The target is the SlyX homolog of Maricaulis maris: MIDTLQARLDEVEAHAAHQDKAVDDLNAVILDQREELDRLTRRVNVMLTRLEALEAAAPGPEVTKPPHY

The starting design is an 84-residue, three-helix minibinder: SEREEARRKGDAGEEFERKAKELAKEFREVARELRKMRKRMDKKLKKHKSPSAKKLRKAARELYGPDAAADALLEAADAILALA

Co-folded model of the target and the binder:
């Protein structure tokens, strides 16, 4: 009787420990992805600066037609 | 001198087109990287089938935004090419 209840308690505790490890593993994945996202965000900020420069240098309407339509 | 000015304008147009193509390529590359990151996250989270992993999987999708950032980058790449 008591041994059977102790076996069921051991099984529940093992399941809980397995779930705790799964949460830790997933948290590590989240942190890795946040680092990658931060890197890409910095890259996008540089790309937006280059876009502004490209638009300012565009050979366009101001070369061949009046500034105000 | 008129020939030199015409060459200078031609060179500037070629340089603008080259820069536009390079920049559009970078926007597409970042969009692809964002989609790869989401796929890697989904794959890792599917390995863990607990209720806690389902919660983390949902939170991870919301952290990315589903694909809206990648779609916006692809639209920007198309707009940049239209300038050229």
């Amino acid at each position: 009787m008591i041994d059977t209840l102790q076996a069921r308690l051991d099984e529940v505790e093992a399941h809980a420990a397995h779930q705790d490890k799964a949460v830790d593993d997933l948290n590590a994945v989240i942190l890795d992805q946040r680092e990658e996202l931060d890197r890409l965000t910095r890259r996008v900020n540089v790309m937006l600066t280059r876009l502004e420069a490209l638009e300012a240098a565009a050979p366009g309407p101001e070369v061949t037609k009046p500034p105000h339509y | 001198s008129e020939r030199e000015e015409a060459r200078r304008k031609g060179d500037a147009g070629e340089e603008f087109e080259r820069k536009a193509k390079e920049l559009a390529k970078e926007f597409r590359e970042v969009a692809r990287e964002l989609r790869k990151m989401r796929k890697r996250m989904d794959k890792k989270l599917k390995k863990h089938k607990s209720p806690s992993a389902k919660k983390l999987r949902k939170a991870a999708r919301e952290l990315y935004g589903p694909d809206a950032a990648a779609d916006a980058l692809l639209e920007a790449a198309d707009a940049i090419l239209a300038l050229a």

The site runs along a helical stretch of the target, from A22 to the loop at A58 and P59. Target L26, V29, I30, L37, L40, M47, L51 and L54 form a hydrophobic stripe, bordered by polar groups such as D25, Q33, E36, R43 and R50. All structures and binding outcomes here come from computation, and none has been measured.

## Variant 1: L34M+M37L+A53V+Y64F

The starting design has no reliable placement on the target, so these four residues have no assignable contacts. After the changes, predicted affinity is about the same. The binder still fails to settle, and the start remains the parent sequence, the best design so far.

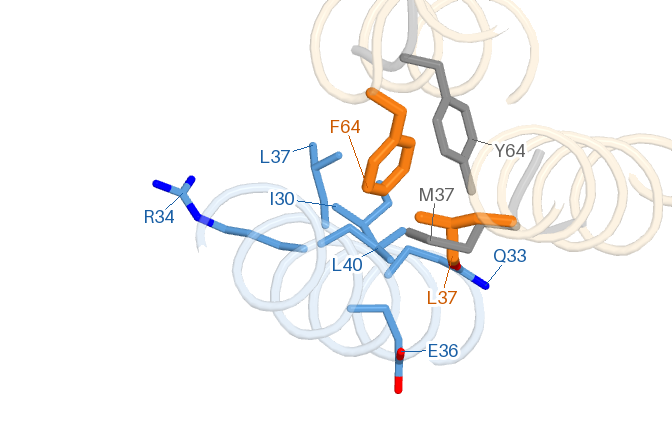
M37L and Y64F near target I30, Q33, R34, E36, L37 and L40, with old side chains gray, new ones orange and target residues blue. Throughout, dashed lines are the polar contacts of just the one model drawn; the text goes by what most predictions agree on, which may be fewer bonds.

## Variant 2: F16H+M37S+R38D+Y64F

Again the old residues have no defined partners. With these changes present, modelled binding appears enhanced, and this becomes the parent sequence.

The binder now docks. Its H16 hydrogen-bonds to the backbone of target L54 and rests against L54, A58 and P59. Binder S37 hydrogen-bonds to target Q33 and touches E36, while binder D38 only grazes Q33. Binder F64 lies against target I30, Q33, R34 and L37. Well-separated anchors plausibly fix the register, but no single change can take the credit, and Y64F was not enough in variant 1.

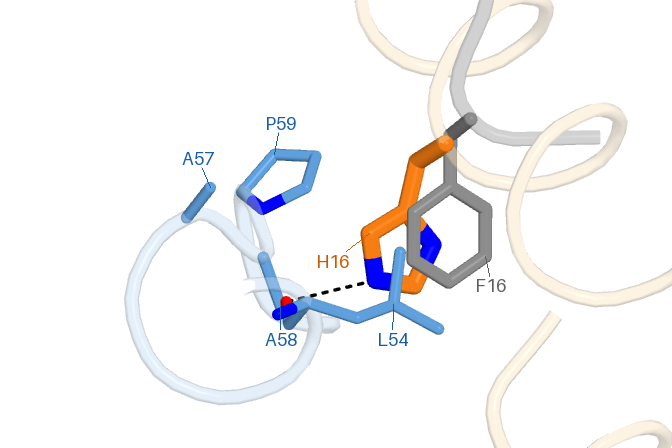
F16H beside target L54, A57, A58 and P59.

## Variant 3: H16P+K19E+V30Q+D38A

Binder H16 and K19 both touch target L54, binder V30 meets target R43 and M47, and binder D38 brushes target Q33. The predicted outcome is a large loss of affinity. No dependable complex forms. Proline removes the hydrogen-bonding side chain and may distort helix 1, although the other changes could contribute.

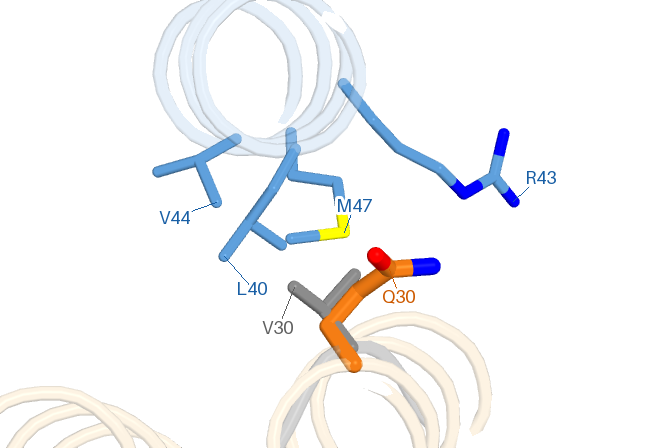
V30Q among target L40, R43, V44 and M47.

## Variant 4: M41T+A53E

Binder M41 leans on target Q33, and binder A53 just reaches target L26. In the model, this variant engages the target less strongly than the parent sequence does. Its placement becomes uncertain, perhaps because threonine lacks methionine's reach or because glutamate brings charge near a leucine.

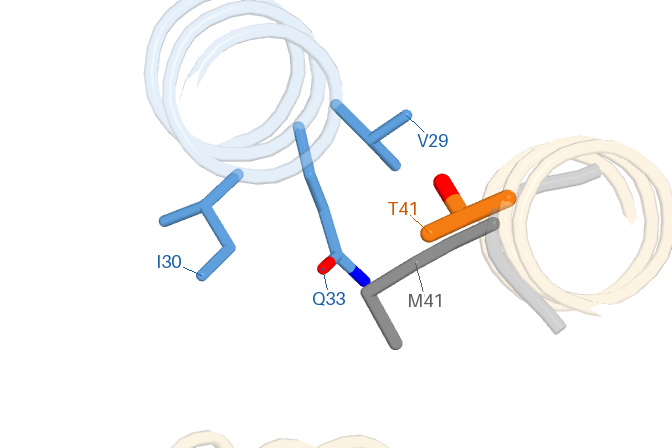
M41T near target V29, I30 and Q33.

## Variant 5: H16M+F27V+R40H+H48K

Binder H16 holds the target's L54 backbone, F27 touches target M47, R40 pairs with target E36, and H48 covers target A22, D25 and L26. Think of this set as a major downgrade to predicted binding. Defined docking disappears. Contacts along the whole site are altered together, so the blame cannot be divided.

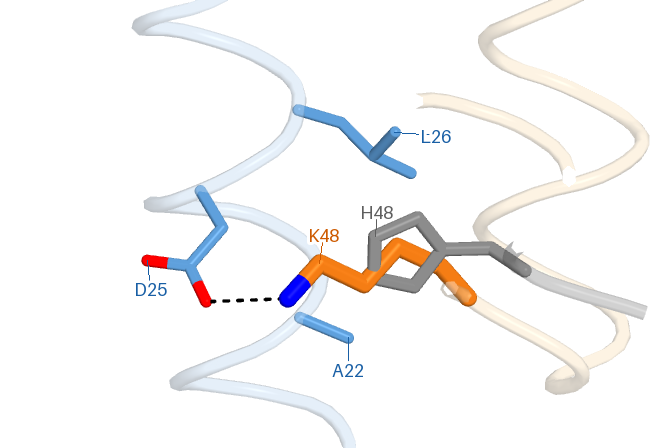
H48K beside target A22, D25 and L26.

## Variant 6: M41I

Here binder M41, which rests on target Q33, changes alone. With M41I, the binder is predicted to rank far below the parent sequence. It has no settled position, so hydrophobicity alone seems insufficient. Isoleucine and the earlier threonine are both shorter and β-branched, suggesting that this position needs a long, flexible side chain.

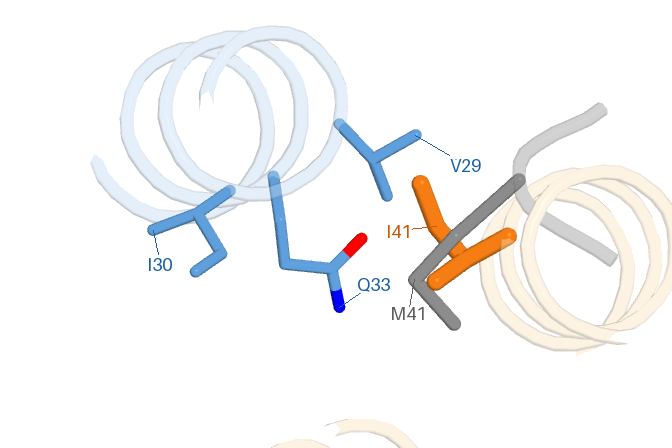
M41I near target V29, I30 and Q33.

## Variant 7: K9I

Binder K9 touches target V63, beyond the main site. After K9I, computed affinity is essentially unchanged, and the change is not kept. I9 retains that contact, while binder F27 gains target L48 and binder E33 gains target L40 and a salt bridge to R39. Extra contacts evidently need not improve a prediction.

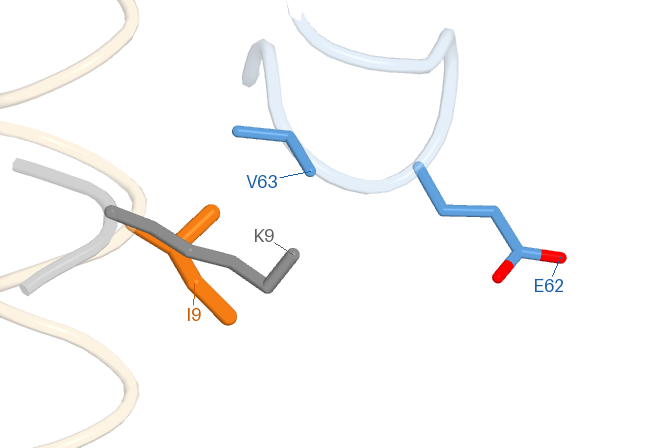
K9I beside target E62 and V63.

## Variant 8: S37I

Binder S37 hydrogen-bonds to target Q33 and sits against E36. In the presence of S37I, predicted binding appears diminished. The complex is no longer well defined. Isoleucine cannot replace the hydroxyl's hydrogen bond, and its bulk may crowd the closely approaching helices.

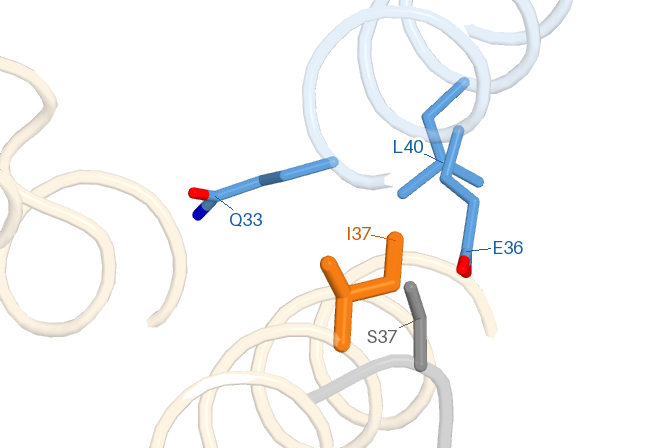
S37I facing target Q33, E36 and L40.

## Variant 9: F27L+H48W

Binder F27 contacts target M47, and the binder's loop residue H48 contacts target A22, D25 and L26. For this pair, the prediction is a steep drop in affinity. No trustworthy arrangement remains. Tryptophan may be too large, or leucine may cover the methionine poorly; the pair does not separate these possibilities.

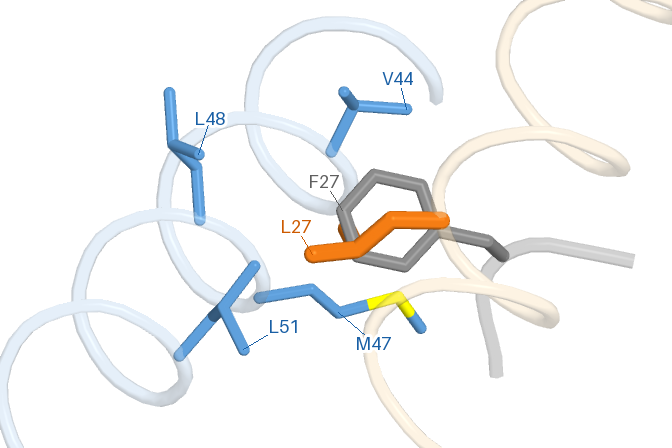
F27L among target V44, M47, L48 and L51.

## Variant 10: L56V

L56, on binder helix 2, lies against target L26. The L56V variant is predicted to engage the target more strongly than the parent sequence, and replaces it. V56 touches target I30 instead, and binder E33 picks up target L40. The smaller side chain may let the helices seat better while keeping the contact hydrophobic.

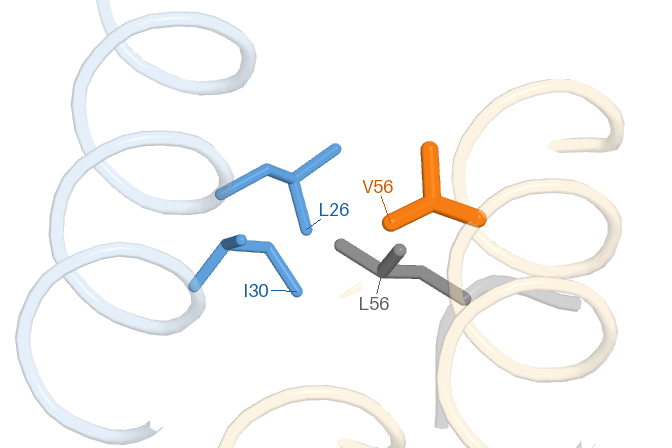
L56V near target L26 and I30.

## Variant 11: S37I+L73R

Binder S37 still bonds to target Q33, while L73 on binder helix 3 skims target V44. This pair amounts to a severe downgrade in modelled binding. The binder loses its defined position. S37I alone cost less in the previous parent sequence, so the arginine probably adds harm, perhaps by placing charge in hydrophobic surroundings.

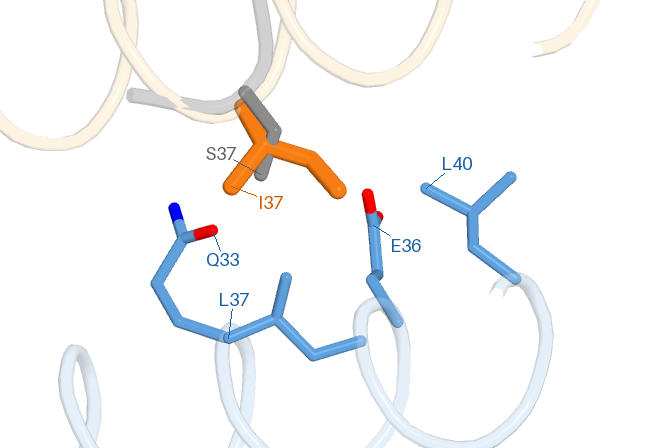
S37I near target Q33, E36, L37 and L40.

## Variant 12: E2R

Binder E2 makes no lasting contact with the target. With E2R, expected binding ranks alongside that of the parent sequence, which stays. R2 also has no steady partner, which probably explains why charge reversal is tolerated. Elsewhere, binder F27 and L45 gain target L48 and I30 respectively, binder S37 hydrogen-bonds to target E36, and binder V30 loses target L40.

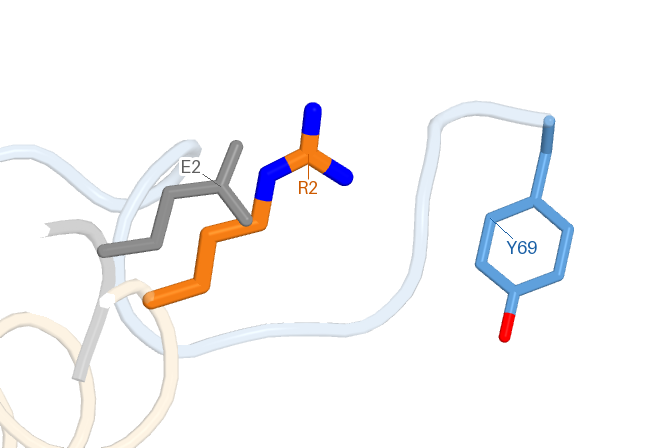
E2R with target Y69.

## Variant 13: L45E+A53F

Binder L45 rests on target V29, and binder A53 lightly touches target L26. After L45E+A53F, predicted affinity is much lower. Docking becomes unreliable. Glutamate is a poor partner for valine, and phenylalanine may not fit. Both larger replacements of A53 accompany losses, but neither is tested alone.

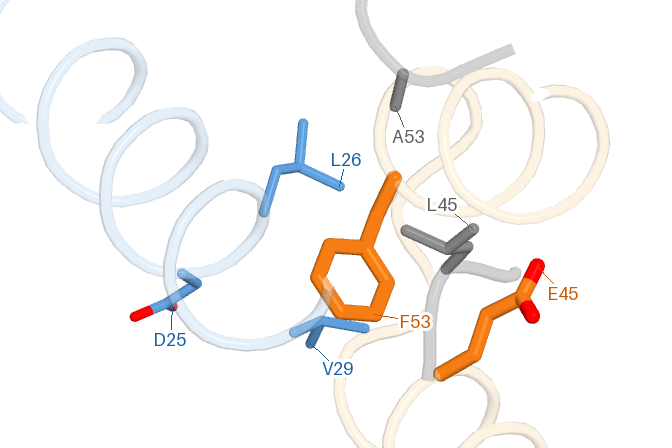
A53F and L45E near target D25, L26 and V29.

## Variant 14: E26Y

Binder E26 lies along target M47 and forms a salt bridge with R50. With tyrosine there, computed binding appears sharply diminished. No clear binding mode survives. The likely cause is loss of the charge pair, possibly compounded by the ring's bulk.

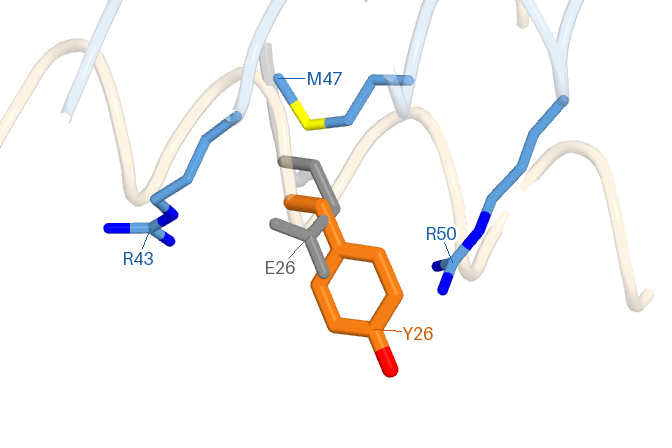
E26Y facing target R43, M47 and R50.

## Variant 15: P66A+A82E

P66 and A82, both on binder helix 3, have no persistent target contacts. The predicted outcome is a gain of affinity, and both changes enter the parent sequence. Neither new residue makes a steady contact either, so the interface does not explain the result. An effect on the binder's own fold is possible.

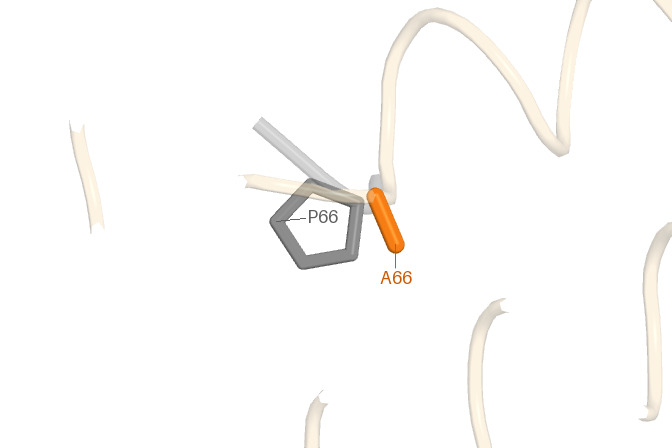
P66A, with no target residue close enough to draw.

## Variant 16: H16V+A20L+E29D+I80F

Binder H16 bonds to target L54 and touches A57 through P59. Binder A20 grazes target L54, E29 pairs with target R43, and I80 meets target L51. This variant engages the target far less strongly in the model than the parent sequence does.

V16 keeps only target A58, D29 scarcely reaches target R43, and binder R40 loses its salt bridge to target E36. L20 and F80 contact target L54 and L51 respectively, and binder K9, A12 and L23 gain contacts too. The added packing apparently cannot replace the lost polar interactions.

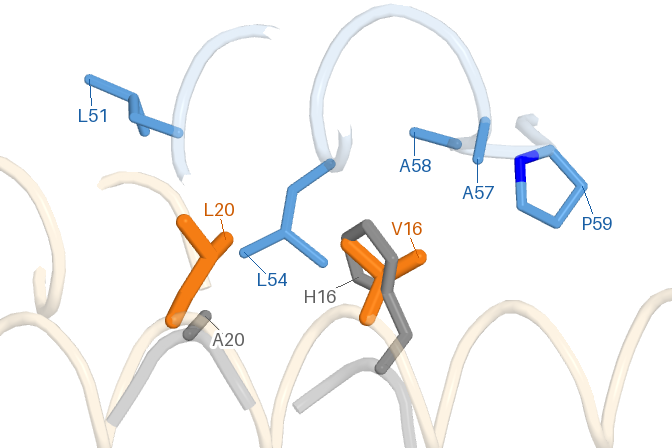
H16V and A20L near target L51, L54, A57, A58 and P59.

## Variant 17: S37A+H48E

Binder S37 bonds to target Q33, and binder H48 sits over target A22, D25 and L26. Think of the pair as a downgrade to expected binding.

A37 still hydrogen-bonds to target Q33, through its backbone, and touches E36. E48 keeps target L26 but puts its negative charge near D25. Other contacts shift, with binder H16 losing target P59 and binder F64 losing target Q33, despite gains elsewhere. Repulsion is a plausible cause, though the missing hydroxyl may also matter.

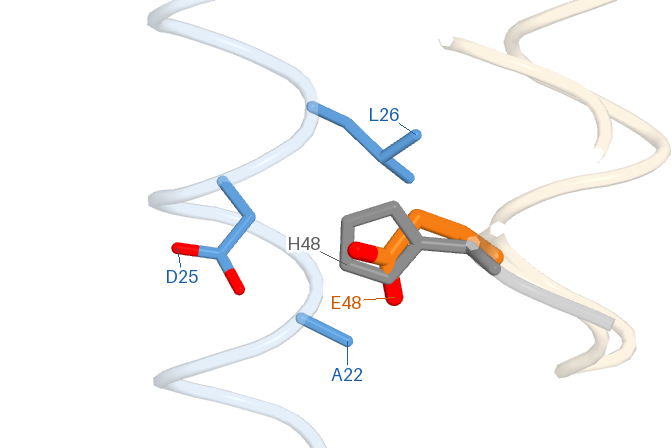
H48E beside target A22, D25 and L26.

## Variant 18: H16I+F64A

Binder H16 holds the end of the target helix at L54, and binder F64 spans target I30, Q33, R34 and L37. With both changed, predicted binding ranks far below that of the parent sequence. I16 touches only target A58, and A64 hardly reaches target Q33. Binder E33 approaches the like-charged target E36. Two anchors seem to be lost, and a new salt bridge from binder K44 to target D32 does not compensate.

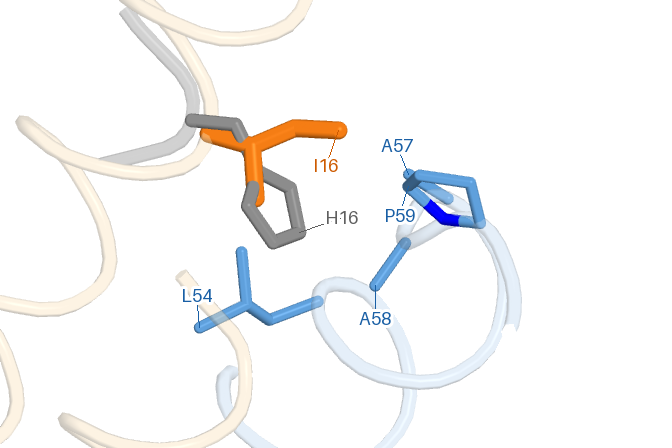
H16I beside target L54, A57, A58 and P59.

## Variant 19: V30Y+D38M+H48L+I80V

Binder V30 nestles among target L40, R43 and M47. D38 brushes target Q33, H48 covers the patch around target D25, and I80 contacts target L51. After these changes, computed affinity is far lower. The binder has no convincing placement. Tyrosine may overfill the valine's space, but the other changes cannot be excluded.

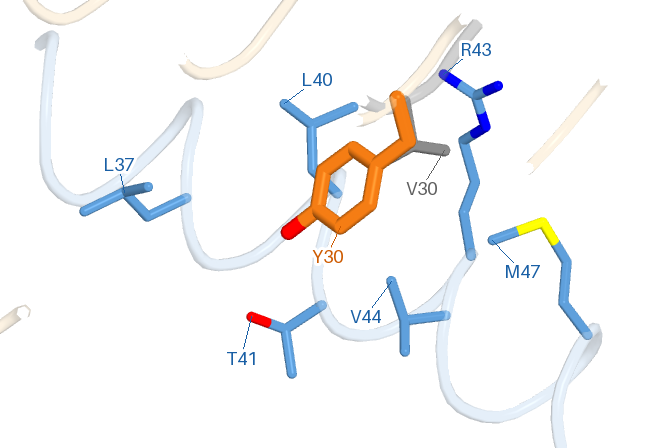
V30Y among target L37, L40, T41, R43, V44 and M47.

## The best design and what the target wants

The best design is variant 15, which carries F16H+M37S+R38D+L56V+Y64F+P66A+A82E. Its predicted binding is far better than that of the start, although the modelled interface is only moderately certain.

Its sequence is: SEREEARRKGDAGEEHERKAKELAKEFREVARELRKSDKRMDKKLKKHKSPSAKKVRKAARELFGADAAADALLEAADAILELA

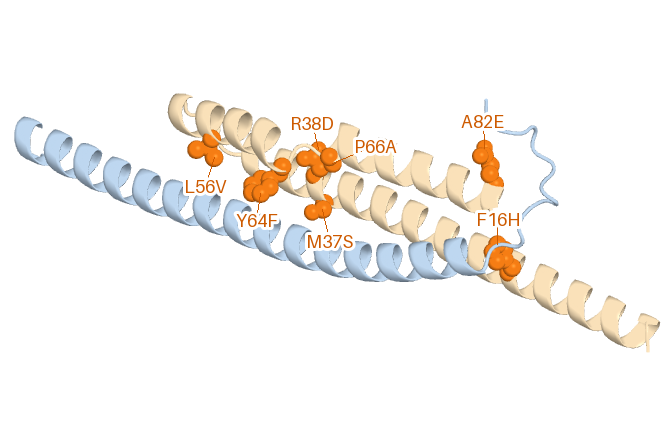
The final complex, with the target pale blue, the binder pale orange and side chains that differ from the start as orange spheres.

The predictions favor a long helix that covers the target's hydrophobic stripe with binder L23, F27, V30, L34, M41 and L45, supported by an aromatic F64 and by I80 from the other helices. Complementary charges line the edge: binder E26 pairs with target R50, binder E29 and E33 with target R43, and binder R40 with target E36. Binder histidines sit at both ends, H16 at the target's L54 backbone and H48 beside target D25. Every variant replacing either is predicted to bind less well, though always with other changes present.

Single changes give the firmest guidance. In the binder, the predictions favor glutamate over tyrosine at 26, a small polar serine over isoleucine at 37, flexible methionine over isoleucine at 41, and valine over leucine at 56, while positions 2 and 9 tolerate the changes tried. More tentatively, they argue against bulk at binder positions 30 and 53, acids at 45 and 48, arginine at 73, and removing the hydrogen bond at 16 or the ring at 64.